# Substitutions in a minibinder against an endonuclease III homolog

The binder covers a mostly helical surface of the Methanothermobacter endonuclease III homolog, where nonpolar side chains lie among charged ones and adjoining loops.

Target sequence: MLHRTRAEQVLEIYENFVEKFPDFKSVCEAGQETIEKEMESLGLRWRARNLHKLACEIESRHGGAVPKNKNDLLELPGIGNYISSAFLCFSKNIPEPLLDTNTVRIIGRLFDLEISDSSRRKKDFETVMRKILEFGDCRHLSLSMIDFGEAVCRASDPLCHECPLKLSCNFYRRC

Starting binder: MKDFKKMSFEEKLKFYYENASEEEKELYEKYAEKRAKSFKPLPEEEAYKARLDMVLALREIYIEKEKQ

The predicted pose of the binder on its target:
């Protein structure tokens, strides 16, 4: 297939990089210039300096192990809410709700929740996502949600007639 | 099924699948099969299960909210 989903691209990039640099000691010891060369082909050169600094900080402050708690992750250079949630979910299989444009759209449509930036509404979406993640492997479920939003429950022209949830969907029910 | 709260999540999903209508089962299976073949990060068997589990989980949450 010439085109890949965003989820497939993220996983492939992650797996290739870990194969070359299996731990943060190897990244830190490779040096900033080497990491910049490796990431240039991925179009991520400006992030390479932060990645090298991140690796050295993990090595020096955390003994080479990425922290497993959200607060420690958020203190690392270049790590915000989305990246910390994605790391906990995808790398550690910790059921951290990953709220992106796909998961928010799906939940909003199925359950008739208006999308807003309010902290109360964000917690409503997190509560639903946490319930979903209780049913299985959180990495696999999160990837499945993203794929579903890209392939079927699309932002434009959703394929509701082919949707496996059309009989249990408030958005479709209103059509 | 009065022991629902004591069931494991896998047992709950099996119960939901078995109690879905034949139309719903066909939709779930067709979707899961189609997307499992297109999803490269996982082996096809695991991708199928993940899709089916996601659909069943979303359906159950929908049903629970509708009862409120």
């Amino acid at each position: 297939m010439l085109h890949r989903t965003r989820a497939e691209q993220v996983l492939e990039i992650y797996e290739n990089f870990v194969e070359k640099f299996p731990d943060f000691k190897s990244v830190c010891e490779a040096g900033q210039e080497t990491i910049e060369k490796e990431m240039e082909s991925l179009g991520l050169r400006w992030r390479a300096r932060n990645l090298h600094k991140l690796a050295c900080e993990i090595e020096s402050r955390h003994g080479g192990a990425v922290p497993k708690n959200k607060n420690d992750l958020l203190e690392l250079p270049g790590i915000g809410n989305y990246i910390s949630s994605a790391f906990l979910c995808f790398s550690k299989n910790i059921p951290e709700p990953l709220l992106d444009t796909n998961t928010v759209r799906i939940i909003g449509r199925l359950f008739d929740l208006e999308i807003s930036d309010s902290s109360r509404r964000k917690k409503d979406f997190e509560t639903v996502m946490r319930k979903i993640l209780e049913f299985g492997d959180c990495r696999h479920l999160s990837l499945s949600m993203i794929d579903f939003g890209e392939a079927v429950c699309r932002a434009s022209d959703p394929l509701c007639h082919e949707c496996p949830l059309k009989l249990s969907c408030n958005f479709y029910r209103r059509c | 099924m009065k022991d629902f709260k004591k069931m494991s999540f896998e047992e709950k999903l099996k119960f939901y699948y078995e109690n879905a209508s034949e139309e719903e089962k066909e939709l779930y299976e067709k979707y899961a099969e189609k997307r499992a073949k297109s999803f490269k990060p996982l082996p096809e068997e695991e991708a199928y299960k993940a899709r089916l589990d996601m659909v069943l989980a979303l359906r159950e949450i929908y049903i629970e909210k509708e009862k409120q």

All structures and effects here are computational, with each verdict resting on a predicted interface rather than an experiment. The binder has three helices and 68 residues; below, residues numbered above 68 are the target's and the rest are the binder's. Each mutant is made from and compared with the working design, the best so far.

## F9Y+M54R

Phe9 in helix 1 touches Glu134 and Phe135, while Met54 in helix 3 meets Ser144, Met145 and Phe148. How do tyrosine and arginine fare there?

Prediction: The mutant underperforms badly in silico and has no reliable pose. Burying arginine's charge is a plausible cause, though Tyr9 may contribute.

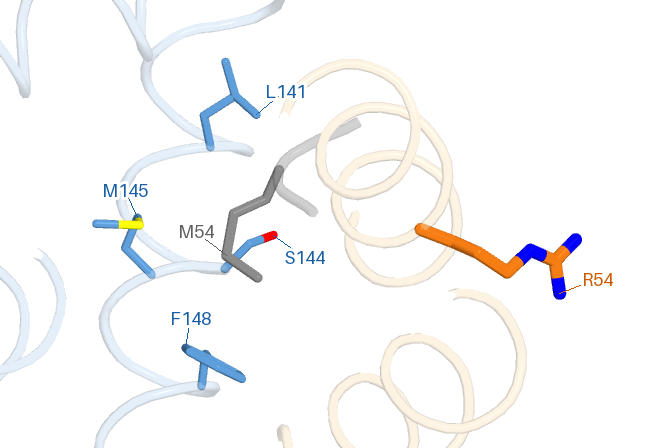
M54R is overlaid on the earlier pose near Met145 and Phe148, with the old side chain gray, the new orange and target residues blue. The close-ups each come from a single predicted structure, whose polar contacts are dashed; the description keeps to bonds found in a majority of the models.

## K49E+R59S

In helix 3, Lys49 has no steady contact and Arg59 grazes Leu165 and Ser168. What if they become glutamate and serine?

Prediction: Predicted affinity is higher, and both substitutions are carried forward. Glu49 brushes His140, while Ser59 keeps arginine's light contacts. Phe4 and Lys12 replace Phe9 and Leu13 against Phe135, and Lys5 reaches Gly136. This distant rearrangement may matter more than either new side chain's contacts.

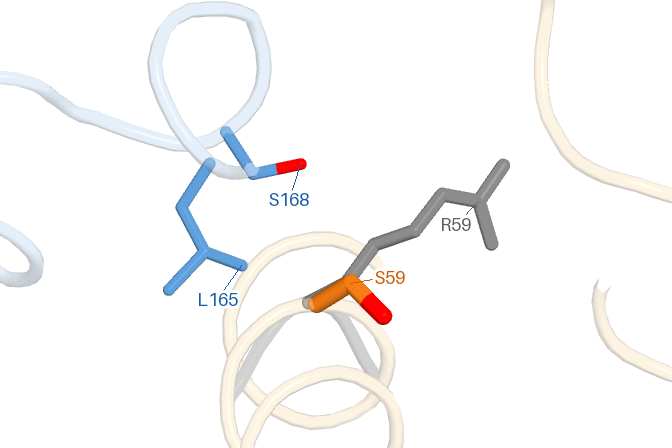
R59S appears beside Leu165 and Ser168.

## E46Q+E49G

Glu46 in helix 3 forms a salt bridge with Arg139 and, like Glu49, touches His140. What does removing both charges do?

Prediction: The predicted effect is strongly negative, leaving the binder's placement uncertain. Glutamine cannot keep the salt bridge, and glycine may loosen the helix.

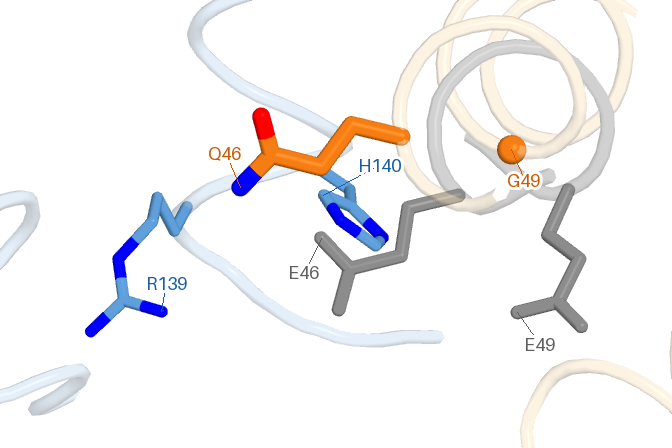
E46Q+E49G is shown with Arg139 and His140.

## E46L+D53M

Glu46 pairs with Arg139, and Asp53, two turns along, rests on Leu141. Do nonpolar replacements suit them?

Prediction: They are expected to hurt greatly. No dependable pose emerges; the missing charge at 46 is again a suspect, though not isolated.

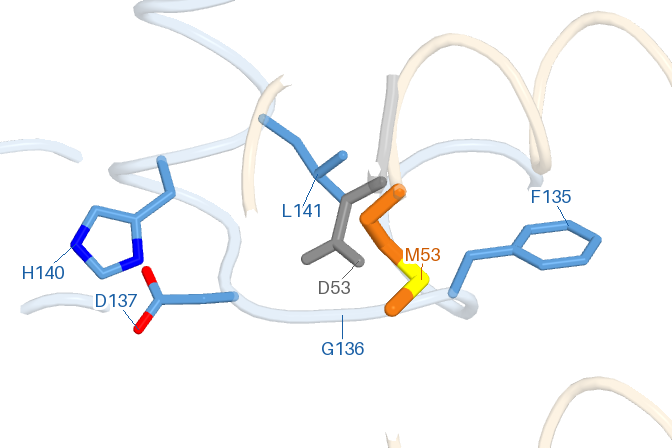
D53M is drawn near Phe135, His140 and Leu141.

## A50Q

Ala50 in helix 3 sits against His140, its backbone hydrogen-bonded to Ser144. How does glutamine compare?

Prediction: Predicted affinity is far lower, with no settled pose. The longer side chain may crowd this close approach.

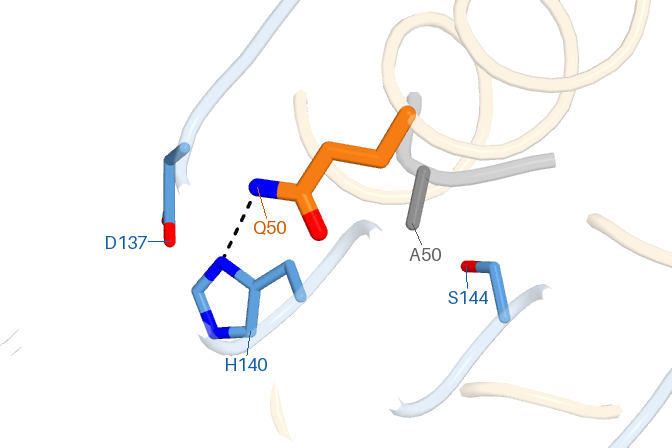
A50Q appears with Asp137, His140 and Ser144.

## A50L

What if the same alanine, against His140, becomes nonpolar leucine?

Prediction: Leucine also underperforms severely in silico, and the binder cannot be placed reliably. Similar results for polar and nonpolar replacements suggest that size matters.

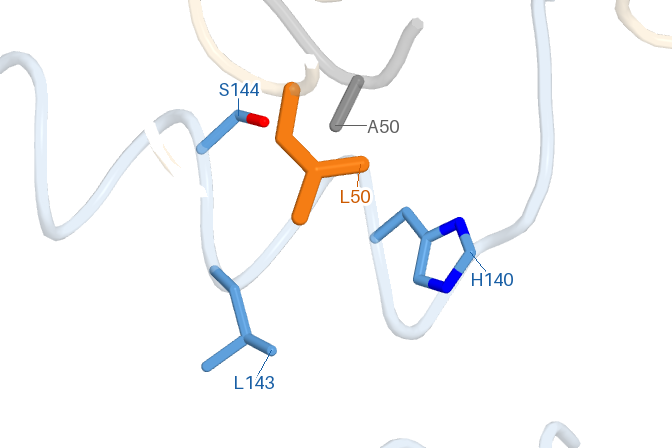
A50L is shown with His140, Leu143 and Ser144.

## A50L+D53M

Ala50 and Asp53 touch neighboring His140 and Leu141. How do leucine and methionine behave together?

Prediction: A large drop in affinity is expected, and the pose is unresolved. Methionine evidently does not rescue Leu50.

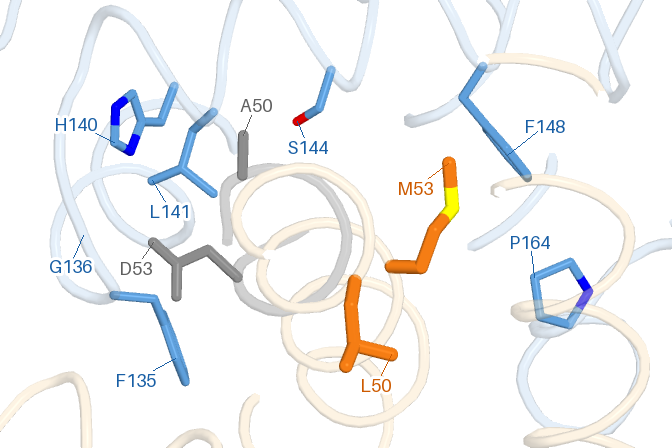
A50L+D53M is overlaid on the earlier pose near His140, Leu141 and Ser144.

## S38D+P41I

Ser38 in helix 2 lacks a steady partner, and Pro41 in the following loop touches Leu143. What do aspartate and isoleucine change?

Prediction: This mutant outperforms in silico and becomes the working design. Asp38 finds no steady contact, Ile41 stays on Leu143, and Met1 reaches Phe135. Isoleucine may fit leucine better or relax the loop, but neither substitution is tested alone.

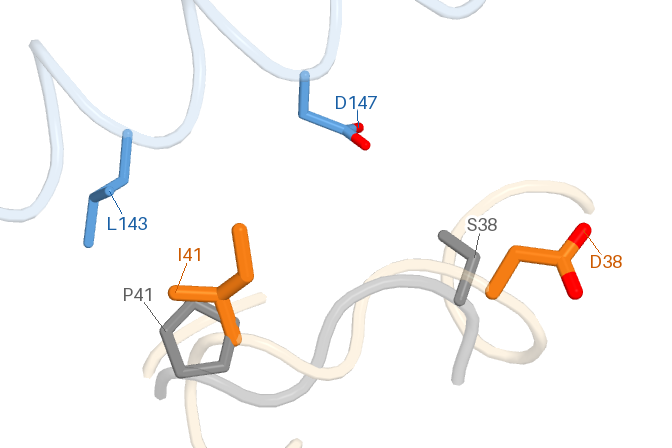
S38D+P41I appears with Leu143 and Asp147.

## L58A

Leu58 in helix 3 nestles among Leu110, Phe111, Ile132 and Leu165. What follows from shortening it to alanine?

Prediction: Shortening is expected to hurt badly, and no convincing pose remains. Alanine probably leaves this hydrophobic pocket unfilled.

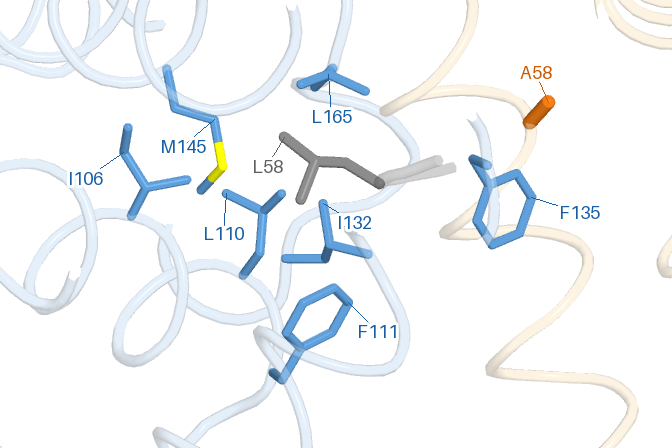
L58A is overlaid on the earlier pose among Leu110, Phe111, Ile132 and Leu165.

## I61L+E66R

Late in helix 3, Ile61 contacts Phe111, Lys131, Ile132 and Phe135, while Glu66 skims Asn170 and Arg173. How do leucine and arginine compare?

Prediction: Predicted affinity is essentially unchanged, and neither is kept. Leu61 retains only Phe111 and Lys131, and Arg66 approaches the likewise positive Arg173. These seemingly unfavorable changes do not explain the tie.

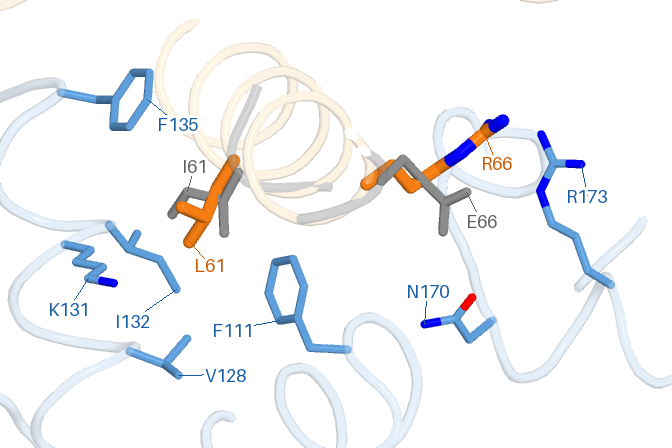
I61L+E66R is drawn with Phe111, Lys131 and Arg173.

## A50L+I61L

Ala50 faces His140, and Ile61 covers the patch around Phe111. What if both become leucine?

Prediction: The predicted effect is sharply negative. Both positions keep their partners, but Leu42 and Glu46 lose packing against His140, and Lys12 loses its hydrogen bond to Phe135, although Arg51 gains a salt bridge with Asp147. Leu50, costly alone, probably disturbs the surrounding fit.

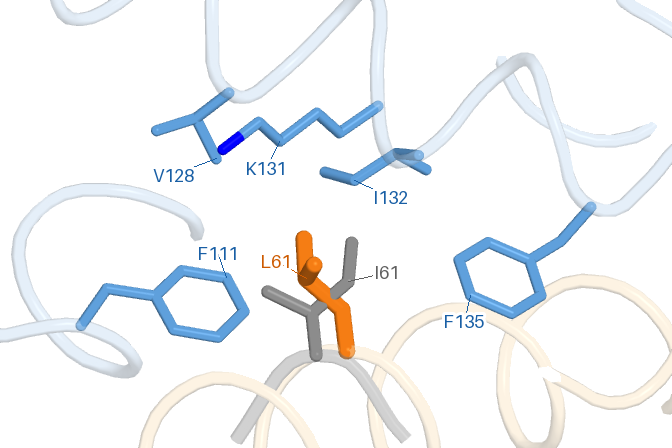
I61L appears among Phe111, Lys131, Ile132 and Phe135.

## M1L+E46S

N-terminal Met1 touches Phe135, and Glu46 lies against His140. What happens with leucine and serine?

Prediction: Predicted affinity falls steeply, with no clear pose. Every mutant replacing Glu46 fares poorly, suggesting that glutamate matters, though each carries a second substitution.

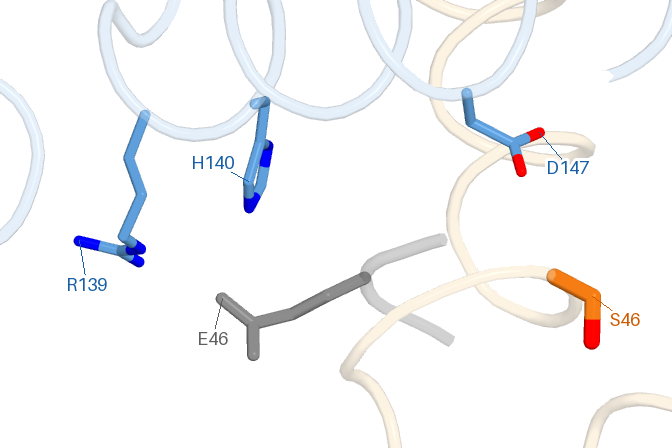
E46S is overlaid on the earlier pose near Arg139 and His140.

## V55I+Y62R

In helix 3, Val55 grazes Pro164 and Leu165, while Tyr62 rests on Ser168 and Cys169 and hydrogen-bonds to Arg173. How do isoleucine and arginine fare?

Prediction: The pair underperforms in silico. Ile55 packs more firmly, and Arg62 hydrogen-bonds to Asn170 and the backbones of Leu110 and Ser168. Repulsion from Arg173 and the loss of Leu58's contact with Phe111 may outweigh those gains.

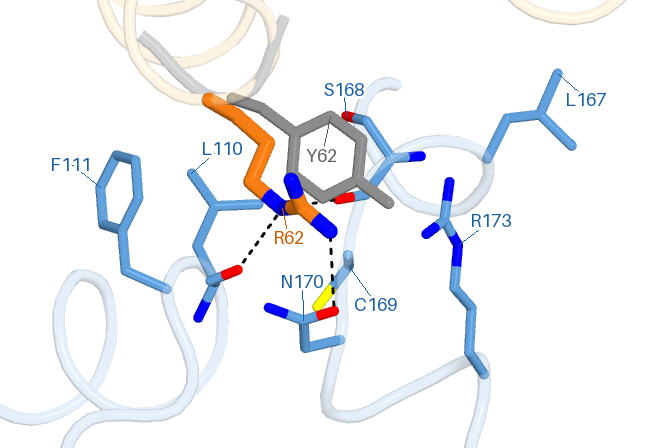
Y62R is shown with Leu110, Ser168, Asn170 and Arg173.

## F39Y+Y62T

Loop residue Phe39 lies on Leu143 and Asp147, and Tyr62 reaches Ser168, Cys169 and Arg173. What do tyrosine and threonine do in their places?

Prediction: They are expected to hurt substantially. Tyr39 has no steady contact, and Thr62 keeps only Ser168. Losing either ring's packing could be responsible.

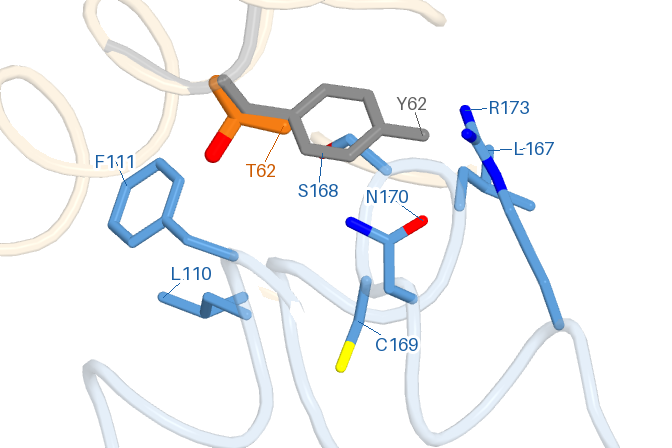
Y62T appears near Ser168, Cys169 and Arg173.

## I61D

Ile61 lies against Phe111, Lys131, Ile132 and Phe135. How does aspartate do there?

Prediction: Predicted affinity is much lower, and the pose is unreliable. This mostly nonpolar patch accepts leucine but probably penalizes a buried charge.

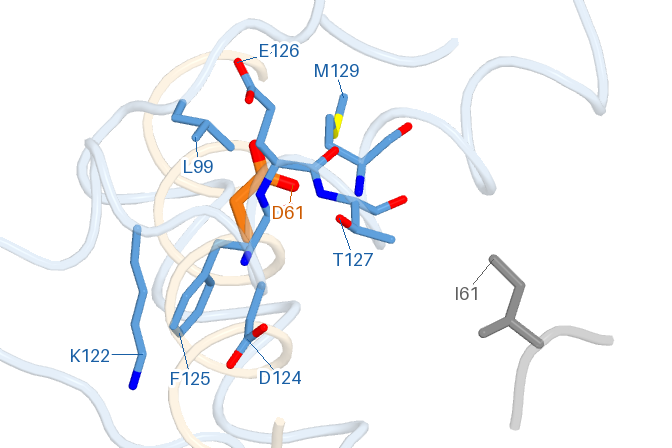
I61D is overlaid on the earlier pose, with Lys122, Phe125 and Met129 drawn.

## S59R

Ser59 lightly touches Leu165 and Ser168. What does restoring the original arginine do?

Prediction: Arginine is expected to help, and it joins the working design. Its own contacts stay slight and do not explain the gain. Elsewhere, Lys5 forms a backbone hydrogen bond with Glu134, Glu23 meets Leu167 and Val55 settles on Pro164, while Leu27 leaves Cys163 and Pro164. The result hints that K49E drove the earlier gain from K49E+R59S.

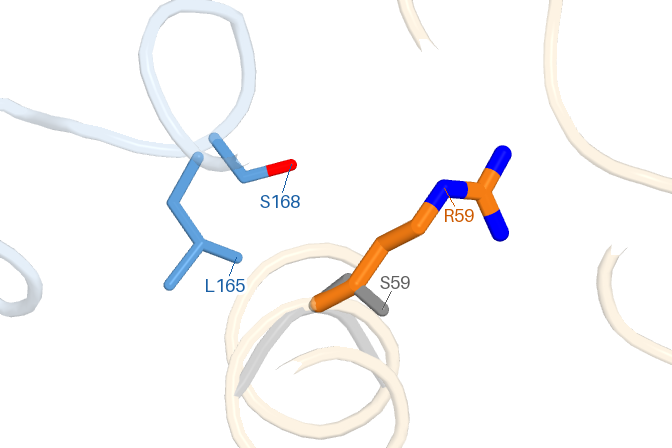
S59R is drawn beside Leu165 and Ser168.

## E60V

Glu60 in helix 3 leans on Phe135. What difference does valine make?

Prediction: The predicted effect is about neutral, so Glu60 stays. Valine also touches Phe135, suggesting that this contact needs no charge, while Glu46 loses a hydrogen bond to His140.

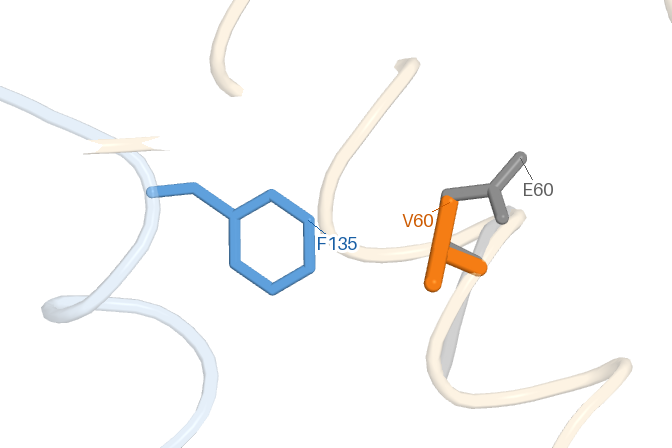
E60V appears beside Phe135.

## The final design: S38D+P41I+K49E

The best design overall carries three net substitutions and far outperforms the starting binder in silico.

Final binder: MKDFKKMSFEEKLKFYYENASEEEKELYEKYAEKRAKDFKILPEEEAYEARLDMVLALREIYIEKEKQ

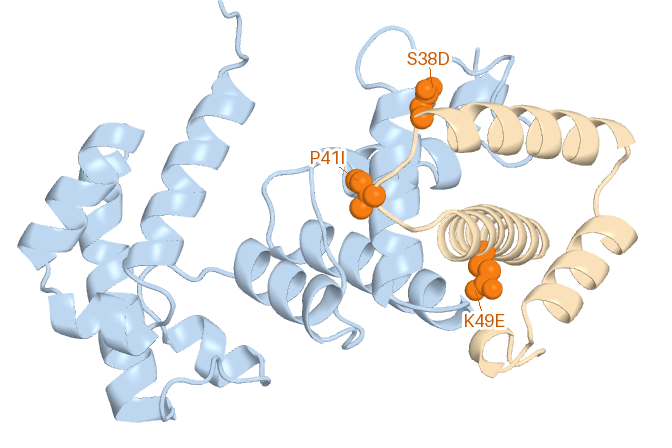
The final complex shows the target in pale blue and the binder in pale orange, with substituted side chains as orange spheres.

## What does this target want from a binder?

The predictions favor a nonpolar face on helix 3, with a full-sized leucine at 58 and isoleucine or leucine at 61 against Phe111 and Ile132, plus a small alanine at 50 beside His140. Paired substitutions suggest, less firmly, keeping Met54 against Phe148, Glu46 near Arg139, and the rings of Phe39 and Tyr62.

Around this core, the predictions favor Asp38 with Ile41, along with Glu49 and Arg59, while position 60 accepts glutamate or valine. They disfavor bulk at 50, a cavity at 58 and negative charge at 61, and probably arginine at 54 or 62.